The target was a secreted protein from Mycobacteriaceae.

Target sequence: MRKVLSLGCAAVLAVGLAPATRAEPPPGAGAVDSYPIATGRYSSPGDFYWVFFKTPDGRSCGIGPNGGPIGCDAVPMDAPAGANQTVIEVGGVSASYRRAETASFTRDVDVLPQGYRLENWGSRCAVGYQGTVTCQGYGSHGFTISAVYGVLW

Starting minibinder sequence: DREELKRRFRKFVIDELKGVLENRGVGAYKAVLRDQISQVQDKIDNISEDDPLYEDLKVYKEVLEELLEEA

Predicted complex (target, then binder):
Amino acid sequence: MRKVLSLGCAAVLAVGLAPATRAEPPPGAGAVDSYPIATGRYSSPGDFYWVFFKTPDGRSCGIGPNGGPIGCDAVPMDAPAGANQTVIEVGGVSASYRRAETASFTRDVDVLPQGYRLENWGSRCAVGYQGTVTCQGYGSHGFTISAVYGVLW
Amino acid sequence: DREELKRRFRKFVIDELKGVLENRGVGAYKAVLRDQISQVQDKIDNISEDDPLYEDLKVYKEVLEELLEEA
Repeated sequence: MRKVLSLGCAAVLAVGLAPATRAEPPPGAGAVDSYPIATGRYSSPGDFYWVFFKTPDGRSCGIGPNGGPIGCDAVPMDAPAGANQTVIEVGGVSASYRRAETASFTRDVDVLPQGYRLENWGSRCAVGYQGTVTCQGYGSHGFTISAVYGVLW
Repeated sequence: DREELKRRFRKFVIDELKGVLENRGVGAYKAVLRDQISQVQDKIDNISEDDPLYEDLKVYKEVLEELLEEA
């Protein structure tokens, strides 16, 4: 089902209002830091120092430079209705789901294969078992998402 | 073009930090800017002046400093 709202929907929805977040990273979150760094084309012209990637199952994600945002233009099925992005915003807060009018993390870039990671100024994402995406930013905040479920911290 | 690069960095930073300013206030906004300035400086300090990114990072830091001063 297509849930993309029209361009005219400018209201900030209650994305992230009460996510079930953890106080600390879940067990195993740090295991992705041992994944090898992928090689490929993960930059996009005009997107200074951003790193972007696709998951093997076609989701799109990005890692901003300098402690910037990290996120995916995807949410799991257990996310709040209307959300379309999973994000770690700047400023030392937990990951959340939100609604954005644009696909902020979607670019024409290579797939990040399972078992590999990308890094950008200390922020990083990795693709794990069955195409799950784990991203971690500054302040030990992060998320893991699949098509079905997500964990935010 | 240096001025175009500055405009793009400025828009980028304003858009990315808007939520911090609106939801957490000017003190938190300034704290993030200071942290970002420190991180950019660390990157500048760890590359050669001949690195093609060197001037771009200097411009990025300049934009962050201008936004901090304006806040």

Every structure and binding outcome described here was predicted by computer, and none was measured.

## Round 1: R24V

The substitution R24V, in the binder's first helix, lowered predicted affinity. Arg24 had only grazed the target's Val90, Gly91 and Val93. The valine variant could not be placed reliably on the target, so its contacts were unknown, though a short side chain may have struggled to reach that loop. The starting design remained the baseline.

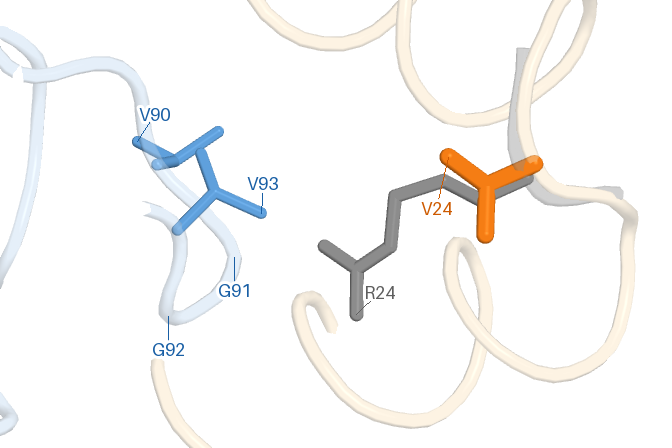
R24V laid onto the earlier pose, with the old side chain in gray, the new one in orange, and target Val90, Gly91, Gly92 and Val93 in blue. Only one of the repeated predictions is pictured each time, with dashes for its possible hydrogen bonds; the text goes by what most predictions agree on, which may be fewer bonds.

## Round 2: V40D

In the second helix, V40D brought a predicted loss and was dropped. The binder's Val40 had lightly touched Asn66 and Trp121 of the target, and the variant had no dependable binding position. Aspartate is costly to pull out of water, which may have made it a poor neighbor for the tryptophan ring.

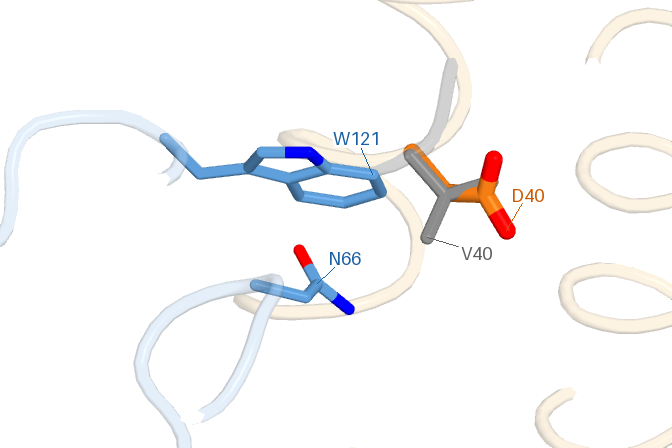
V40D laid onto the earlier pose, beside target Asn66 and Trp121.

## Round 3: Q39N

With Q39N, also in the second helix, predicted affinity was much higher. Gln39 had rested against the target's Tyr138, whereas Asn39 hydrogen-bonded to target Asn66 and lay against Trp121. Asparagine carries the same amide on a side chain one carbon shorter, which apparently suited the distance to Asn66.

Elsewhere, binder Glu16 gained a hydrogen bond to target Trp50, while binder Asp56 lost its bond to target Tyr49. This variant became the baseline.

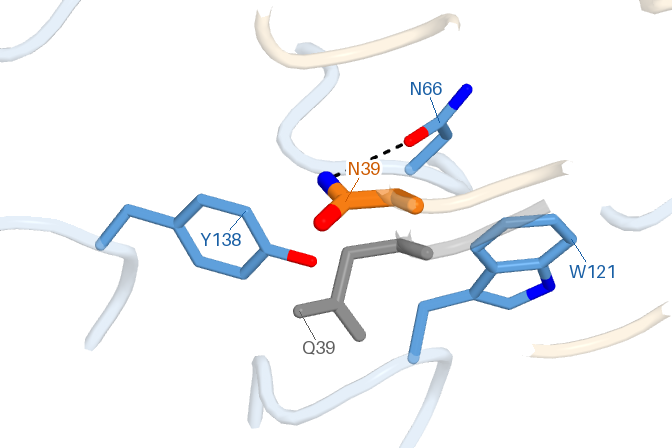
Q39N with the target's Asn66, Trp121 and Tyr138.

## Round 4: N39E

Changing that asparagine to glutamate, N39E, caused a large predicted loss. The hydrogen bond to target Asn66 disappeared, and Glu39 only skimmed Asn66, Trp121 and Tyr138. Like the original glutamine, glutamate was probably too long here, and it also replaced a hydrogen-bond donor with a negative charge. The binder kept Asn39.

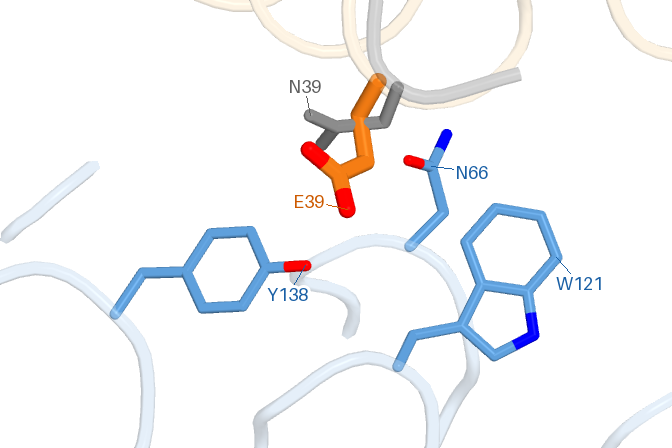
N39E beside target residues Asn66, Trp121 and Tyr138.

## Round 5: E16L

Predicted affinity fell sharply with E16L in the first helix. In the baseline, Glu16 hydrogen-bonded to the target's Trp50 and leaned on Pro69. Leucine cannot accept a hydrogen bond from the tryptophan's ring NH, a plausible reason for the loss, although the variant's placement was too uncertain to confirm it. Glu16 stayed.

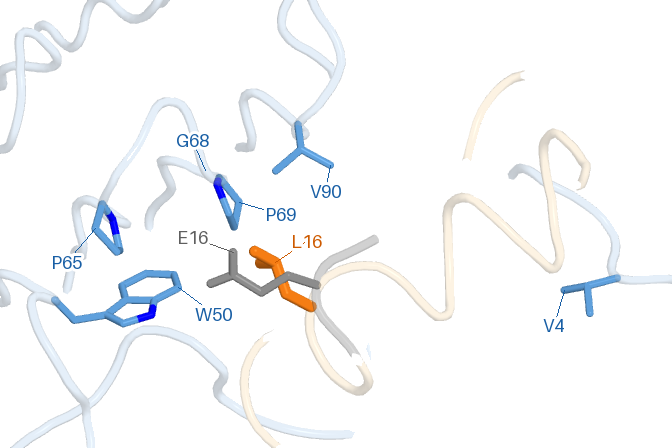
E16L with target residues including Trp50, Pro65, Pro69 and Val90.

## Round 6: R8V

R8V, earlier in the first helix, left predicted affinity essentially unchanged. Arg8 had lain against the target's Phe48, and valine did the same. The ring seemed to need only some hydrocarbon surface from this position, which either side chain could supply. The baseline retained arginine.

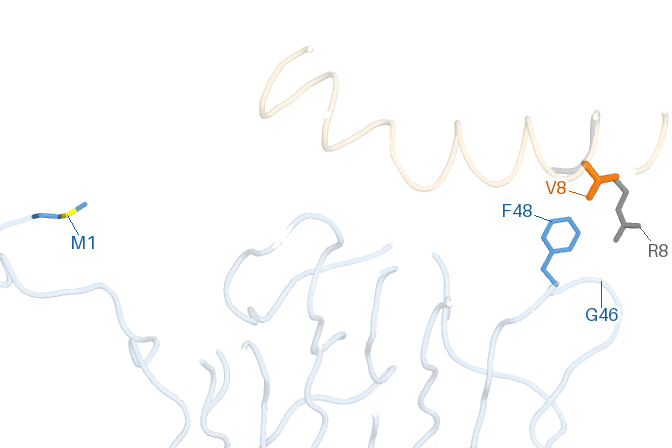
R8V near the target's Met1, Gly46 and Phe48.

## Round 7: R24Y

Putting tyrosine into the first helix with R24Y gave much lower predicted affinity. In this baseline, Arg24 hydrogen-bonded to the target backbone at Val90 and Gly91 and sat against Gly91. Tyrosine made no lasting contact, perhaps because its rigid ring could not reach the backbone oxygens as flexible arginine could.

Binder Asn39 also lost its bond to target Asn66. At the target's Tyr49, binder Leu57 lost contact while Asp56 regained its hydrogen bond, suggesting a wider shift. The substitution was set aside.

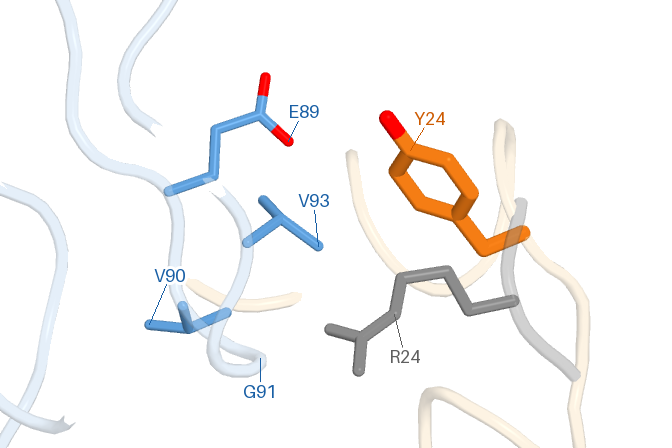
R24Y alongside target Glu89, Val90, Gly91 and Val93.

## Round 8: D35M

D35M, in the second helix, produced a predicted gain. Asp35 had made no consistent contact with the target, but methionine reached Tyr138, which sits on a target strand. A longer, nonpolar side chain probably helped by covering part of that aromatic ring. The new baseline carried Q39N+D35M.

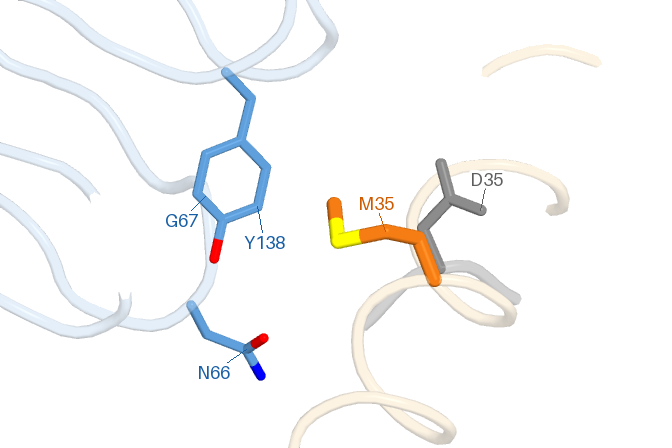
D35M with target Asn66, Gly67 and Tyr138.

## Round 9: R8K

The conservative substitution R8K made no appreciable difference to predicted affinity. Lysine met the target's Phe48 from the first helix, just as arginine had. Together with the valine result, this suggested a position tolerant of changes in both length and charge. Arg8 remained in the baseline.

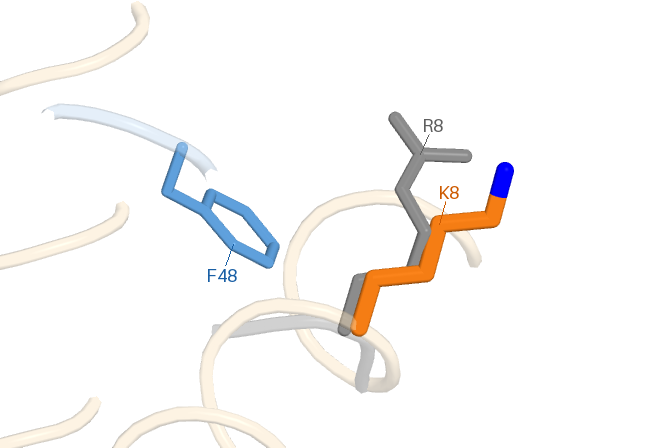
R8K next to the target's Phe48.

## Round 10: V32F

A large predicted loss followed V32F in the second helix. Valine had nestled against the target's Val90, and phenylalanine kept that contact while extending to Gly67. However, binder Glu16 lost both its hydrogen bond and its packing with target Trp50, touching Pro69 instead. The bulky ring may have nudged the binder out of position, costing more than its added contact was worth. Val32 was retained.

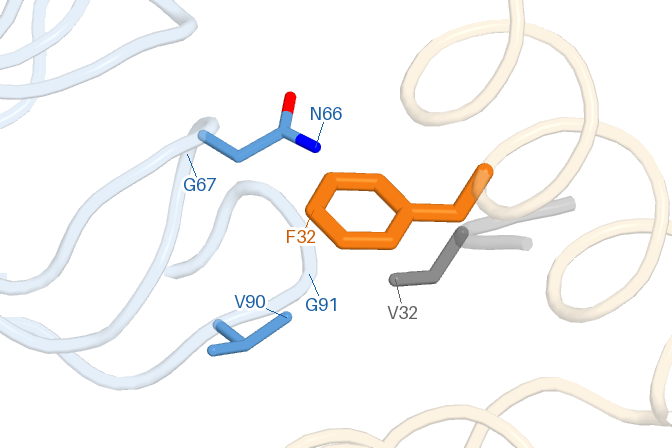
V32F among target Asn66, Gly67, Val90 and Gly91.

## Round 11: M35I

Predicted affinity held about level with M35I in the second helix. Methionine had rested on target Tyr138, while the shorter, branched isoleucine scarcely reached it. The contacts did not explain why this cost so little, but being nonpolar may have mattered more here than a close fit. Met35 was carried forward.

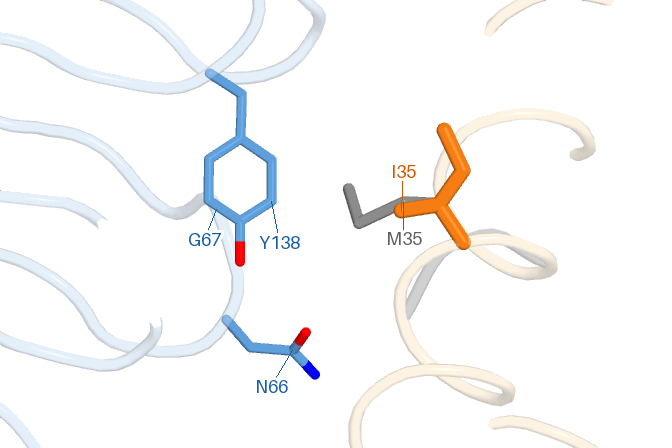
M35I beside the target's Asn66, Gly67 and Tyr138.

## Round 12: R24A

Trimming the first-helix arginine with R24A lowered predicted affinity. The baseline's Arg24 hydrogen-bonded to the backbone of target Val90, and alanine had no persistent contact. Valine, tyrosine and alanine had now all fallen short of arginine, consistent with a need for a long, flexible hydrogen-bond donor. The baseline was unchanged.

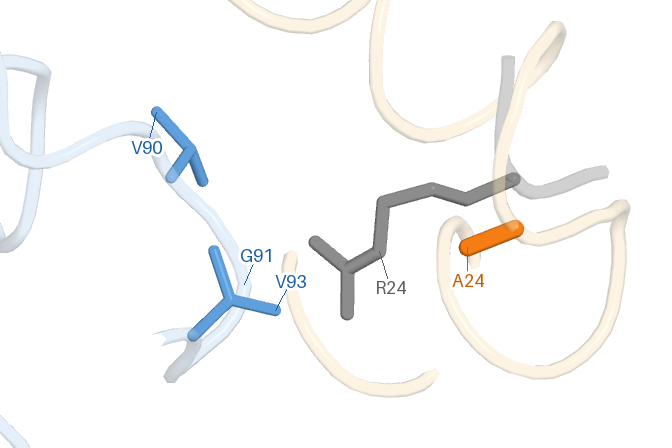
R24A with target Val90, Gly91 and Val93.

## Round 13: Q36M

Q36M, in the second helix, resulted in a predicted loss. Gln36 had fitted against target Asn66, hydrogen-bonding to it through its own backbone and also bonding to the Asn66 backbone through its side chain. Methionine preserved the packing and the bond from the binder's backbone, but had no amide for the side-chain bond, which likely explained the loss. Binder Glu16 also shifted its packing from target Trp50 to Pro69. Gln36 stayed.

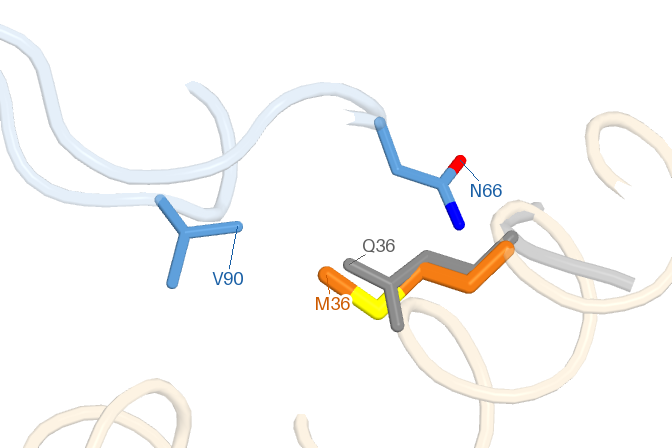
Q36M near the target's Asn66 and Val90.

## Round 14: V40M

Predicted affinity was much lower with V40M in the second helix. In this baseline Val40 sat against target Trp121, and methionine touched both Trp121 and Asn66. Its binder neighbor Asn39 lost the Asn66 hydrogen bond and the Trp121 contact, turning to target Tyr138, while binder Val20 parted from target Val90. The longer side chain seemed to crowd Asn39 out of its place, and the substitution was not kept.

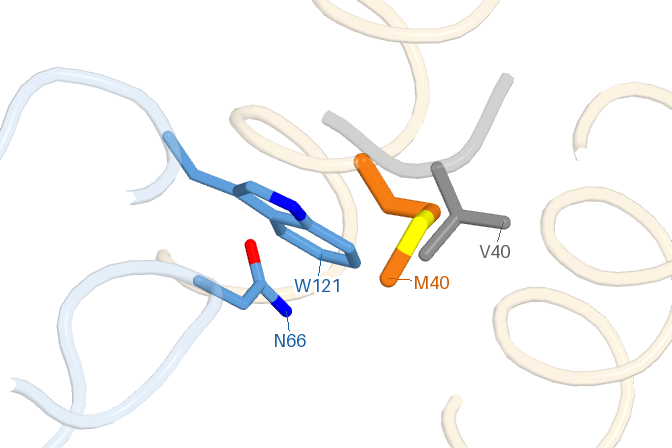
V40M alongside target Asn66 and Trp121.

## Round 15: Y60S

In the third helix, Y60S led to a large predicted loss. Tyr60 had spanned the target's Tyr49 and Trp121 while hydrogen-bonding to Asn66, whereas serine merely brushed Tyr49. Binder Phe12 also lost contact with target Pro65, and binder Glu16 moved its packing from Trp50 to Pro69. Serine has a hydroxyl too, but presumably lacked the reach and surface to stand in for tyrosine. The baseline kept Tyr60.

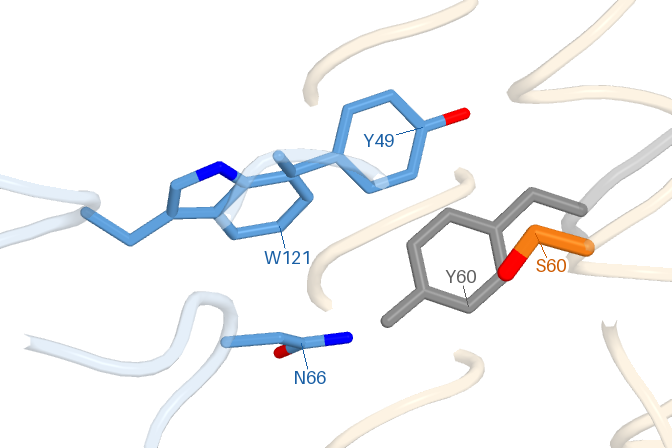
Y60S with the target's Tyr49, Asn66 and Trp121.

## Round 16: Y60T

Threonine at the same position, Y60T, gave far lower predicted affinity than the baseline. It formed a hydrogen bond to target Tyr49 but gave up tyrosine's aromatic packing and its bond to Asn66. Binder Phe12 traded target Pro65 for Asp47, and binder Glu16 again shifted its packing from Trp50 to Pro69. The new bond apparently could not make up for the missing ring, and Tyr60 remained.

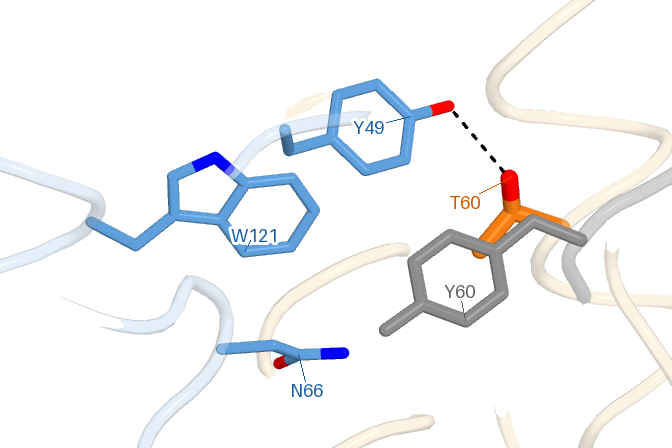
Y60T beside target Tyr49, Asn66 and Trp121.

## The resulting design

The best design overall was Q39N+D35M, with much higher predicted affinity than the start.

Final sequence: DREELKRRFRKFVIDELKGVLENRGVGAYKAVLRMQISNVQDKIDNISEDDPLYEDLKVYKEVLEELLEEA

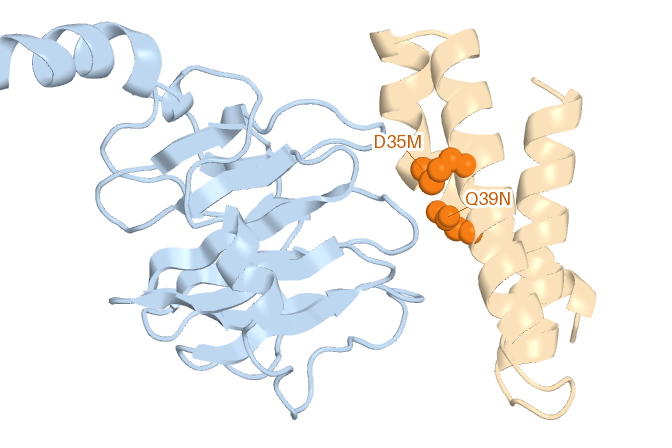
The whole final complex, with the target in pale blue, the binder in pale orange, and the side chains changed by Q39N+D35M as orange spheres.

The predictions favored a binder that covered this target's aromatic loop residues and placed hydrogen bonds precisely among them. At the center were target Asn66 and Trp121, best served by a glutamine amide at binder position 36, the shorter asparagine at 39, a compact valine at 40 and tyrosine's ring and hydroxyl at 60. Further out, the models preferred Glu16 as an acceptor for target Trp50, Arg24 as a long donor to the target's Val90 backbone, a small Val32 beside Val90, and a nonpolar residue at 35 near target Tyr138.

Binder Phe9 and Phe12 covered the target's Phe48 to Trp50 stretch, binder Leu17 and Val20 met Val90, and binder Lys43 and Leu57 met Trp121, though none of these was varied. Position 8 accepted arginine, lysine or valine about equally.

The predictions argued against extra bulk at binder positions 32 and 40, acidic residues at 35, 39 and 40, a small side chain at 60, and removing the hydrogen-bonding groups at 16, 24 and 36. Even an added contact could come with a predicted loss when the hydrogen bonds to the target's Asn66 or Trp50 were disturbed.